Researcher: The target is a bacterial DUF2384 domain-containing protein, and the binder is a 72-residue minibinder. Here are the two sequences, each numbered from 1.
Target: MVATRKRKSRAEGISLLGGEAPARRINVMLGLTGELRATRGGQTRLADLVERGFPSKSVDVLAEYTGLGRKRLAETASIPTRTLERRVARSERLRPDESDRLARIARIYALAEEVFGLKSVAERWMEEPNRALDGRRPLEELSTEVAAREVEDALGRIRDGAFS
Starting binder: DDDDDDDDDDEEDEALEEIAEALIDLFMEVLRMAFDGGSGSARFLRLLLRTIRRLIRRVENALDRRAARRRR

This is the structural model for those sequences.
């Protein structure tokens, strides 16, 4: 009779309904929660925000969250650093393709955090050379969806092999 | 007295940060061993990874709680 049927700790750890939780994390990483509140008439999908372009603050929010800083974020996204700097300096919205690249970075970092369970470990893993990527750093492999898929596959193997 | 307390807190935070960094270094090394075809049993390496992760989490949570108290 010591069994506890439901505990709050279960809701804190993992959710199979986490489709909203990972999306909410990505929105926080990109500084988009204010954009969601400003939208009328219903829920705004991340894809809709990509098509409108993210506000310029997303650059610095993501740069700070990932620890990259603006210059390395631009390199990771394969966006000329001067372009991101101009967007921020003029408070211009990002283009849809620029926004999609930032969303990709946010998604991969969020996945790494989920796999490792610790932001600090995820950040370290993203920075360090990886044999599954022929010695390249996962951070260097986010410029295209094809390369980013290899990073996702590596994270999946870790999740399945070490934490399952 | 308050100055002394602040200095002790800074030294303890530095020690905790060093411990966290050492544990992360160890985690990364064990991870490489597990996935680079290294030696050792895969079951044992997974146990090490989970154990080290738990220790990192406890140290980082302690640092976060201490930082939050100082901001008050």
């Amino acid at each position: 009779m010591v069994a506890t049927r439901k505990r709050k700790s279960r809701a804190e750890g993992i959710s199979l309904l986490g489709g909203e939780a990972p999306a909410r994390r990505i929105n926080v990483m990109l500084g988009l929660t204010g954009e969601l509140r400003a939208t009328r008439g219903g829920q705004t999908r991340l894809a809709d925000l990509v098509e409108r372009g993210f506000p310029s603050k997303s650059v610095d929010v993501l740069a700070e969250y990932t620890g990259l800083g603006r210059k390395r974020l631009a390199e990771t996204a394969s966006i000329p650093t001067r372009t991101l700097e101009r967007r921020v300096a003029r408070s211009e919205r990002l283009r849809p393709d620029e926004s999609d690249r930032l969303a990709r970075i946010a998604r991969i970092y969020a996945l790494a955090e989920e796999v490792f369970g610790l932001k600090s470990v995820a950040e370290r893993w993203m920075e360090e050379p990886n044999r599954a990527l022929d010695g390249r750093r996962p951070l260097e492999e986010l410029s295209t969806e094809v390369a980013a898929r290899e990073v996702e596959d590596a994270l999946g193997r870790i999740r399945d092999g070490a934490f399952s | 007295d308050d100055d002394d307390d602040d200095d002790d807190d800074d030294e303890e935070d530095e020690a905790l940060e060093e411990i966290a960094e050492a544990l992360i270094d160890l985690f990364m090394e064990v991870l490489r061993m597990a996935f680079d075809g290294g030696s050792g049993s895969a079951r044992f390496l997974r146990l090490l990874l989970r154990t080290i992760r738990r220790l990192i989490r406890r140290v980082e949570n302690a640092l976060d709680r201490r930082a939050a108290r100082r901001r008050r």
How does the starting design sit?

Modeller: Two binder helices lie across a groove formed by the target's 115-131 stretch and its tail, 157-163. On helix 1, Glu21 and Asp25 form salt bridges with target Arg124, and Arg32 forms one with Glu128. Phe27, Leu31 and Phe35 face a greasy patch that includes the target's Phe116, Val121, Ile158 and Phe163. On helix 2, Arg53 hydrogen-bonds to the backbone of Phe116 and lies along Leu118 and Phe163, while Ile56 and Arg57 also cover Leu118. No binder discussed here has been made or tested in a laboratory: structures and binding effects alike are computed predictions.

Researcher: The first trial is Arg32Gln + Ala34Thr, on helix 1. Arg32 holds Glu128, and Ala34 has no steady partner. Is the pair likely to strengthen binding?

Modeller: Yes, likely: it is predicted to be better, so both swaps join the baseline. Gln32 gives up the salt bridge and rests on target Arg131, while Thr34 still has no steady partner. Nearby, Phe35 gains Ala132 but leaves Gly161 and Ala162. A neutral side chain may sit more easily beside Arg131 than another positive one, though the trial can't divide the credit between the swaps.

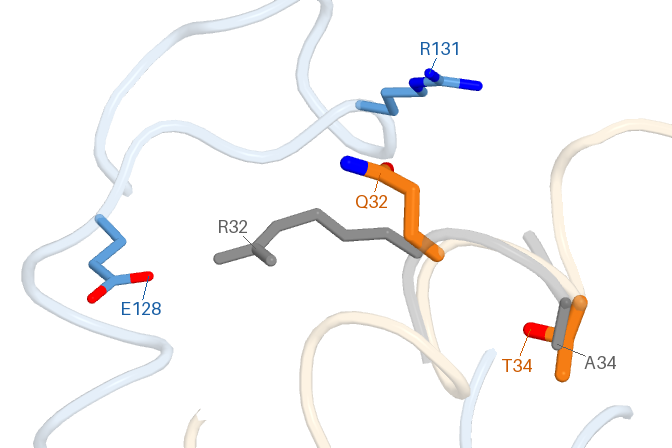
Arg32Gln + Ala34Thr near target Glu128 and Arg131, with old side chains in gray, new ones in orange and target residues in blue. The close-ups each come from a single predicted structure, whose polar contacts are dashed; the description keeps to bonds found in a majority of the models.

Researcher: Now Arg46Gln, on helix 2. Arg46 lies against target Ala162. How is the thermodynamic favourability of binding affected?

Modeller: It is predicted to be essentially unaffected, so Arg46 stays. Gln46 keeps the Ala162 contact and adds a hydrogen bond to the backbone of Gly161. The positive charge probably matters little here, since the contact it leaves behind is with a small, uncharged residue.

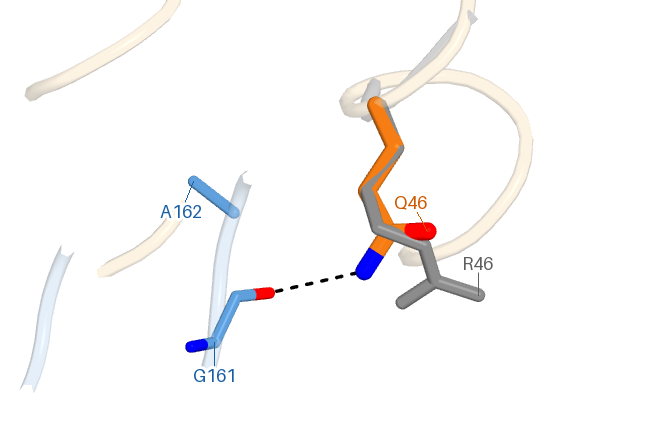
Arg46Gln beside target Gly161 and Ala162, with the old binder laid onto the new pose.

Researcher: Consider Asp6Ala + Phe44Glu. Neither Asp6, near the start of the chain, nor Phe44, at the start of helix 2, has a steady target contact. I need a binder at least as good as the baseline. Does this variant clear that bar?

Modeller: Yes, it is predicted to match it, without a gain that would replace it. Ala6 and Glu44 have no steady target contact either. Both positions probably lie too far from the target for their chemistry to count for much.

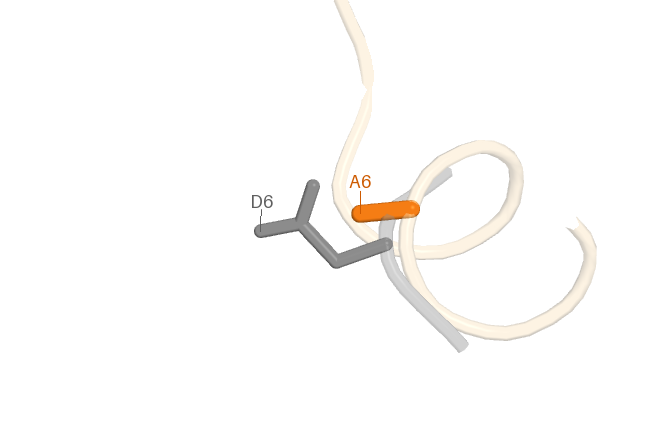
Asp6Ala, with the old binder laid onto the new pose and no target residue close enough to be drawn.

Researcher: Next, Phe35Met, on helix 1. In the baseline, Phe35 covers target Ala132 and Ile158. Is the swap likely to strengthen binding?

Modeller: Yes, likely. The prediction is better, and Met35 enters the baseline. It keeps Ile158, trades Ala132 for Arg157, and neighbouring Thr34 now reaches Ala162. This is a single swap, so the gain belongs to it. Methionine is nonpolar like phenylalanine but slimmer and more flexible, which may let it fit this spot better.

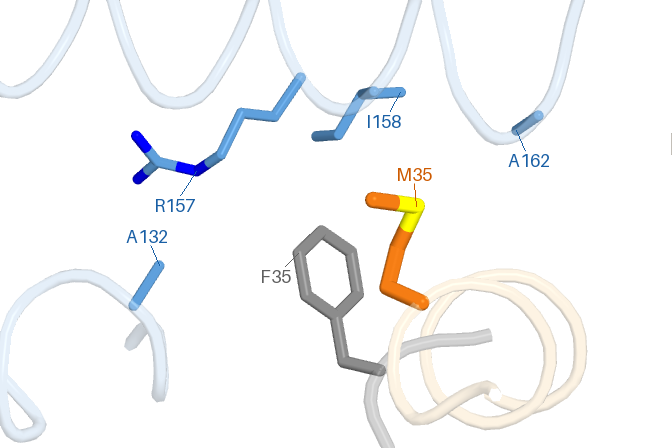
Phe35Met among target Ala132, Arg157, Ile158 and Ala162.

Researcher: Arg57Lys, on helix 2. Arg57 hydrogen-bonds to the backbone of target Gly117 and lies on Leu118. What happens to the favourability of binding?

Modeller: It is predicted to stay about where it is, and Arg57 is retained. Lys57 loses the hydrogen bond but still covers Leu118. That suggests a long side chain over Leu118 is enough here, with the hydrogen bond adding little.

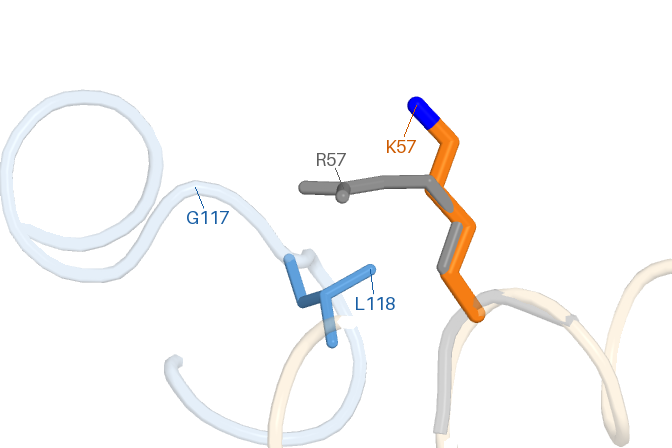
Arg57Lys beside target Gly117 and Leu118.

Researcher: Then Arg53Phe + Arg57Ser. Arg53 bonds to the backbone of Phe116 and touches Leu118 and Phe163; Arg57 has the Gly117 and Leu118 contacts. Does the variant at least equal the baseline?

Modeller: No, it is predicted to fall short, and both arginines stay. Phe53 rests on Gly117 and Leu118, Ser57 only grazes Leu118, and Leu49 loses Phe163. Asp25 also ends up near Glu128, a like charge. Lys57 did without the Gly117 hydrogen bond at no predicted cost, so the loss of Arg53's bond or of side-chain length at 57 are likelier causes, but the pair can't separate them.

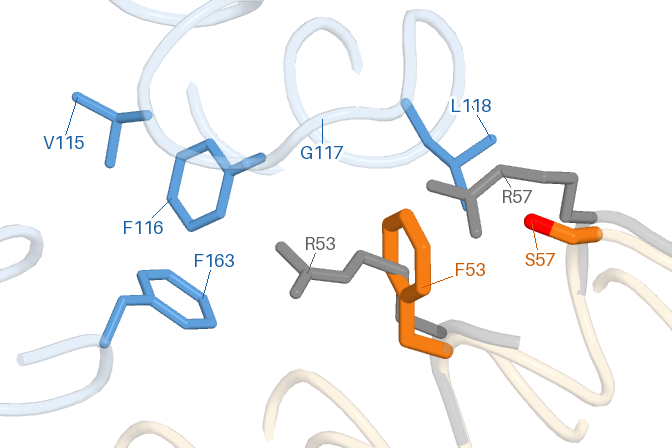
Arg53Phe + Arg57Ser near target Val115, Phe116, Gly117, Leu118 and Phe163.

Researcher: Asp25Ser + Arg72Gln. Asp25 forms a salt bridge with target Arg124; Arg72, at the chain's end, touches nothing steadily. Is this likely to strengthen binding?

Modeller: No, probably neutral, so the baseline is unchanged. Ser25 replaces the salt bridge with a hydrogen bond to Arg124, and Gln72 remains without a contact. Glu21 still offers Arg124 a negative partner, which may be why a milder polar group suffices at 25.

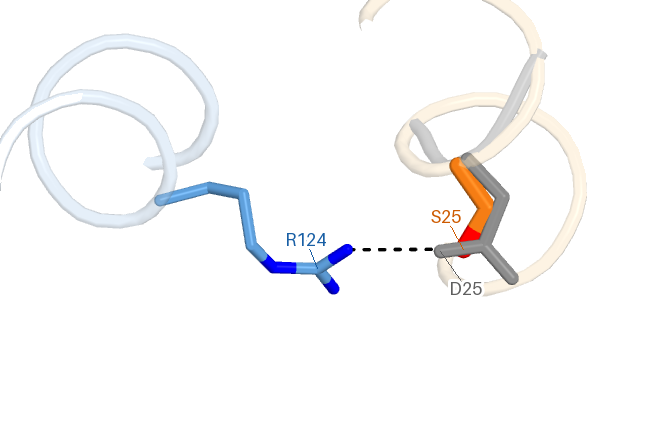
Asp25Ser beside target Arg124.

Researcher: Asp36Glu, towards the end of helix 1. Asp36 forms a salt bridge with target Arg131. How does the swap affect favourability?

Modeller: It is predicted to leave it about the same, and Asp36 stays. Glu36 makes the same salt bridge. The negative charge is conserved, and the slightly longer side chain seems to bring neither benefit nor harm.

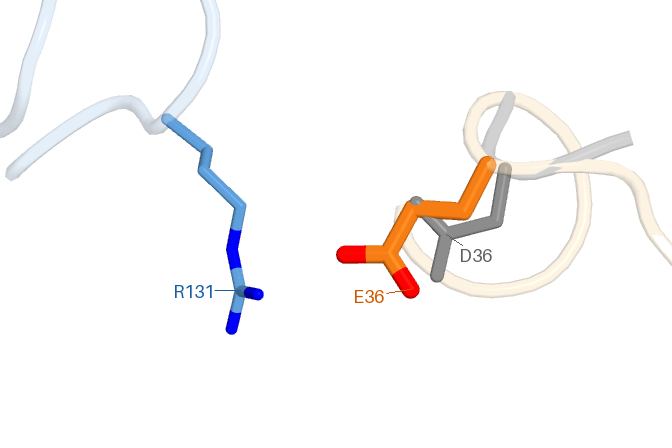
Asp36Glu beside target Arg131.

Researcher: Met35Leu + Glu60Ser. Met35 covers Arg157 and Ile158, and Glu60, on helix 2, hydrogen-bonds to target Ser120. Is the result at least as good as the baseline?

Modeller: No, it is predicted to be worse, so Met35 and Glu60 stay. Leu35 touches only Ile158, and Ser60 has no steady contact. Leu31 also loses Ile158, and Leu49 loses Phe163. Both new side chains are shorter than the old ones, which may explain the lost reach, but the blame can't be assigned to either swap.

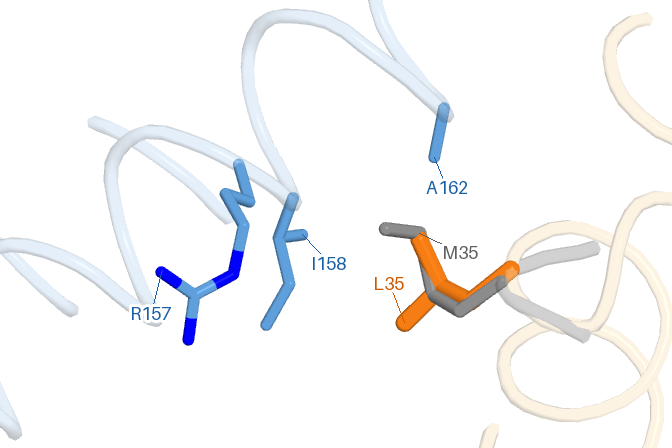
Met35Leu near target Arg157, Ile158 and Ala162.

Researcher: Ile24Trp + Asp25Trp, side by side on helix 1. Ile24 rests on target Arg124, and Asp25 forms a salt bridge with it. Likely to strengthen binding?

Modeller: No, it probably weakens it, and the baseline holds. Trp24 spreads over Val121, Arg124 and Trp125, while Trp25 only grazes Arg124. Ile56 gains Val121, but Met28 loses Arg124, Asp36 loses its salt bridge and Arg53 loses Phe163. Serine at 25 was tolerated, so the missing charge alone is a weak explanation; two bulky rings may be crowding the neighbours.

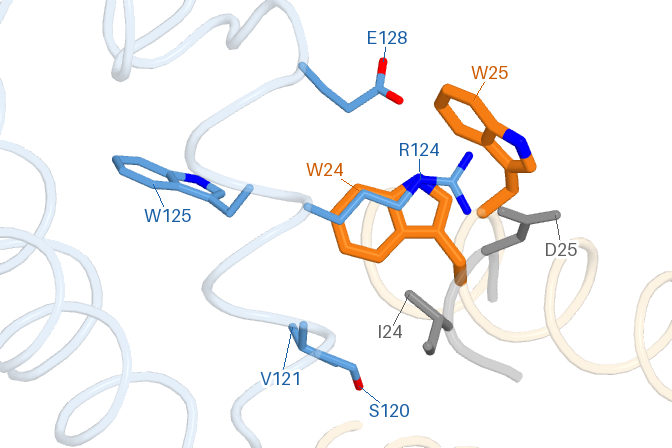
Ile24Trp + Asp25Trp near target Ser120, Val121, Arg124, Trp125 and Glu128.

Researcher: Arg53Lys + Ile56Lys, on helix 2. Arg53 has its bond to the Phe116 backbone plus Leu118 and Phe163, and Ile56 covers Leu118. What does this do to favourability?

Modeller: It is predicted to go down by a large margin, so both residues stay. The binder settles differently: Lys53 rests on Gly117 and Leu118 without the hydrogen bond, and Lys56 merely brushes Ser120. A charged side chain is a poor substitute for isoleucine against greasy Leu118, which may account for much of the drop, though the change at 53 could contribute.

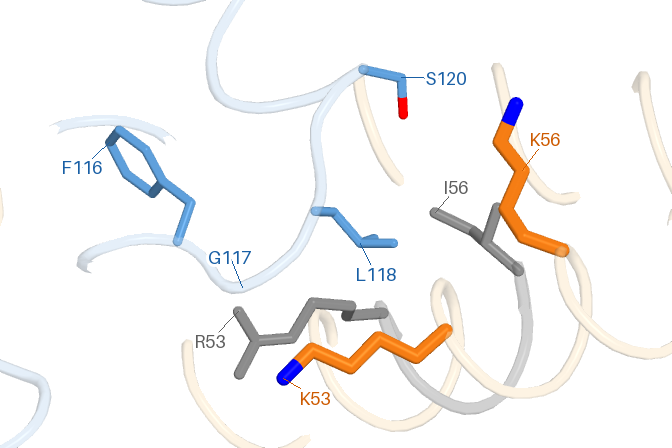
Arg53Lys + Ile56Lys near target Phe116, Gly117, Leu118 and Ser120, with the old binder laid onto the new pose.

Researcher: Glu21Ser + Gln32Ala, on helix 1. Glu21 forms a salt bridge with target Arg124, and Gln32 lies on Arg131. Would this be at least as good as the baseline?

Modeller: Yes, it is predicted to match it, but not to displace it. Ser21 scarcely meets Arg124 and Ala32 has no steady contact. Asp25 still pairs with Arg124, which may cover for Glu21. Either neither contact is worth much, or two opposing effects cancel.

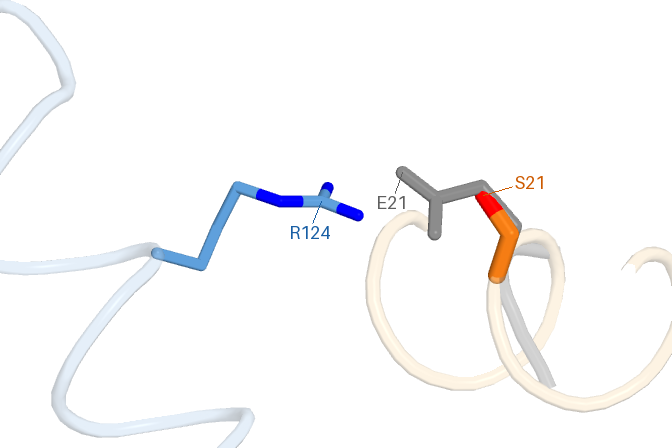
Glu21Ser beside target Arg124.

Researcher: Ile24Thr + Met35Arg. Ile24 touches Arg124; Met35 touches Arg157 and Ile158. Is that likely to strengthen binding?

Modeller: No, it probably weakens it, and Ile24 and Met35 remain. Thr24 still rests on Arg124, but Arg35 comes close to target Arg157, and Thr34 loses Ala162. Two positive charges near each other should repel, making Arg35 the likelier culprit, though Thr24 isn't cleared.

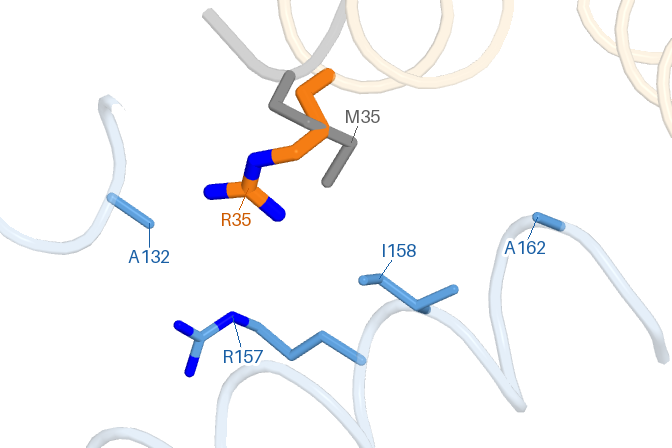
Met35Arg near target Ala132, Arg157, Ile158 and Ala162.

Researcher: Arg46Met + Ile56Val, on helix 2. Arg46 lies on Ala162 and Ile56 on Leu118. How is favourability affected?

Modeller: It is predicted to go down, so neither swap is kept. Yet Met46 still meets Ala162 and Val56 still meets Leu118, so the contacts don't explain the result. Valine is slightly smaller than isoleucine and may fill the space less well, but that is only a guess.

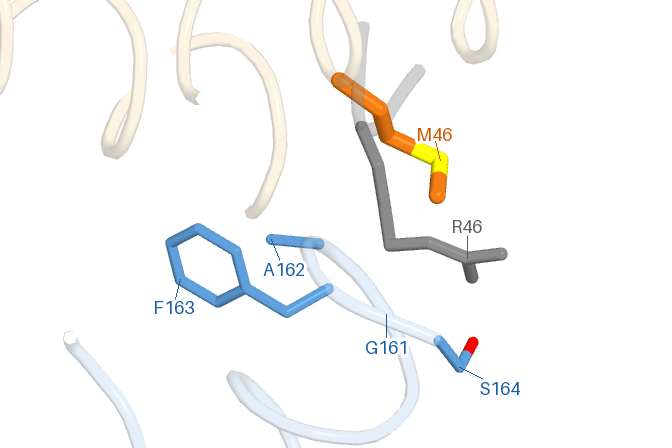
Arg46Met near target Gly161, Ala162, Phe163 and Ser164.

Researcher: Phe27Gly + Arg53Tyr. Phe27 sits among target Phe116, Val121 and Phe163, and Arg53 has its Phe116 backbone bond, Leu118 and Phe163. Does this variant clear the baseline's bar?

Modeller: No, it is predicted to fall short, and both originals stay. Gly27 contacts nothing steadily, while Tyr53 covers Phe116, Leu118, Val121 and Phe163. Glycine has no side chain to fill the greasy pocket left by phenylalanine, a probable cause. Arg53's hydrogen bond is gone too, so the fault may be shared.

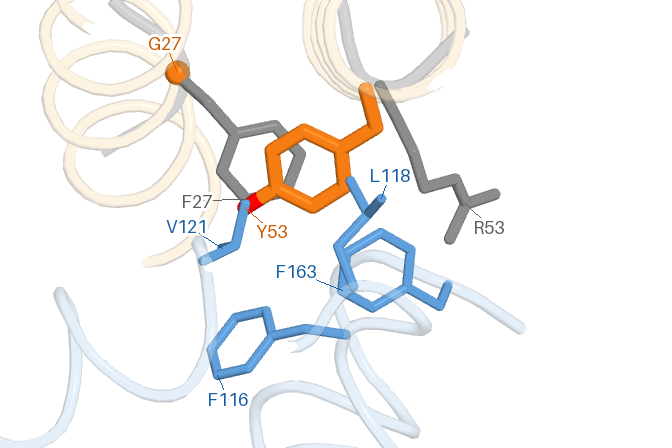
Phe27Gly + Arg53Tyr near target Phe116, Leu118, Val121 and Phe163, with the old binder laid onto the new pose.

Researcher: Leu49Met + Arg53Thr, on helix 2. Leu49 rests on target Phe163, and Arg53 has the contacts already described. Likely to strengthen binding?

Modeller: No, weaker binding is the prediction, and the baseline stands. Met49 moves to Ala162, and Thr53 keeps only Leu118. Threonine is much shorter than arginine, which probably costs contacts at 53, but the shift at 49 may matter as well.

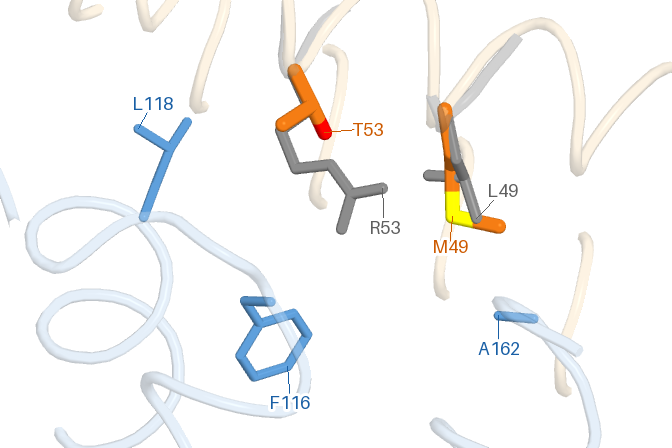
Leu49Met + Arg53Thr near target Phe116, Leu118 and Ala162, with the old binder laid onto the new pose.

Researcher: Glu21Trp + Ile24Trp, on helix 1. Glu21 forms a salt bridge with Arg124, and Ile24 rests on the same residue. Where does favourability go?

Modeller: Down, and by a large margin in the prediction, so Glu21 and Ile24 stay. The binder adopts a different pose. Trp21 meets Val121, Arg124, Trp125 and Glu128; Trp24 meets Phe116, Val121 and Ile158 and bonds to the Phe116 backbone. Those contacts look rich, but two large rings probably can't be accommodated in the original arrangement.

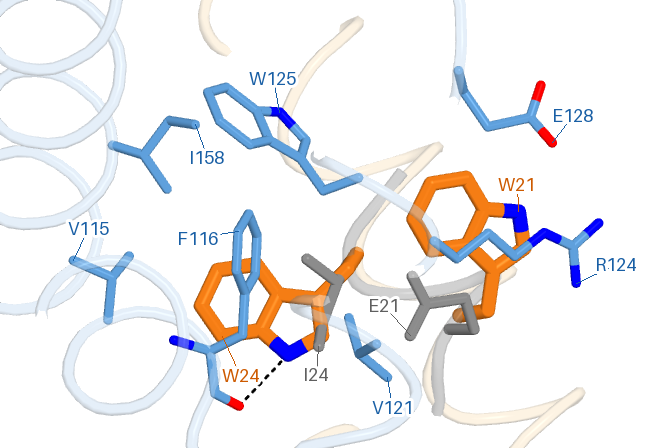
Glu21Trp + Ile24Trp near target Val115, Phe116, Val121, Arg124, Trp125, Glu128 and Ile158, with the old binder laid onto the new pose.

Researcher: Which design stands as the best overall?

Modeller: The baseline carrying Arg32Gln, Ala34Thr and Phe35Met, which is predicted to bind better than the start.
Final binder: DDDDDDDDDDEEDEALEEIAEALIDLFMEVLQMTMDGGSGSARFLRLLLRTIRRLIRRVENALDRRAARRRR

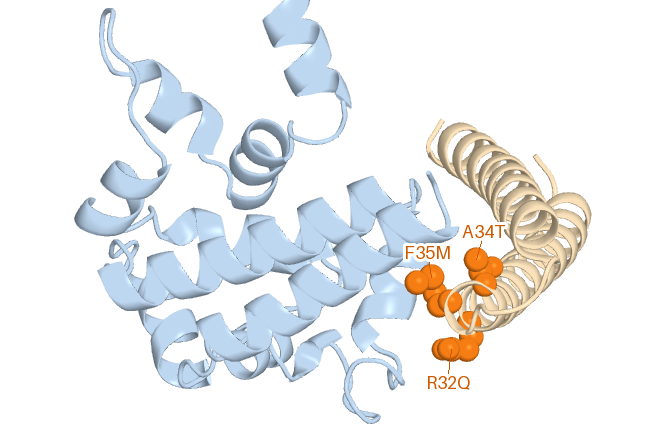
The whole final complex, with the target in pale blue, the binder in pale orange and the side chains that differ from the start as orange spheres.

Researcher: So what does this target want from a binder?

Modeller: The predictions favor a nonpolar core on helix 1. Keep a large aromatic at 27, since glycine there was part of a weaker pair. Position 35 has the clearest lesson: methionine beats phenylalanine on its own, while leucine and arginine appear only in weaker pairs. Isoleucine suits 24, where threonine and tryptophan also appear only in weaker pairs.

Around that core, place charge to match the target. Acids at 21 and 25 suit Arg124, though serine is tolerated at either when the other acid remains. An acid at 36, Asp or Glu, suits Arg131. Position 32 can be neutral, and even alanine seems acceptable.

On helix 2, keep Arg53: phenylalanine, lysine, tyrosine and threonine all come out worse, though always alongside another swap. Isoleucine at 56 and leucine at 49 look worth keeping, with the same caveat. Position 57 wants a long side chain, Arg or Lys, and 46 accepts Arg or Gln. Glu60 is less certain, as it was changed only together with Met35.

Avoid positive charge near Arg157 or against Leu118, and avoid paired tryptophans at the Arg124 end of helix 1. Above all, don't judge a swap by its number of contacts: some variants gain plenty and are still predicted to bind worse.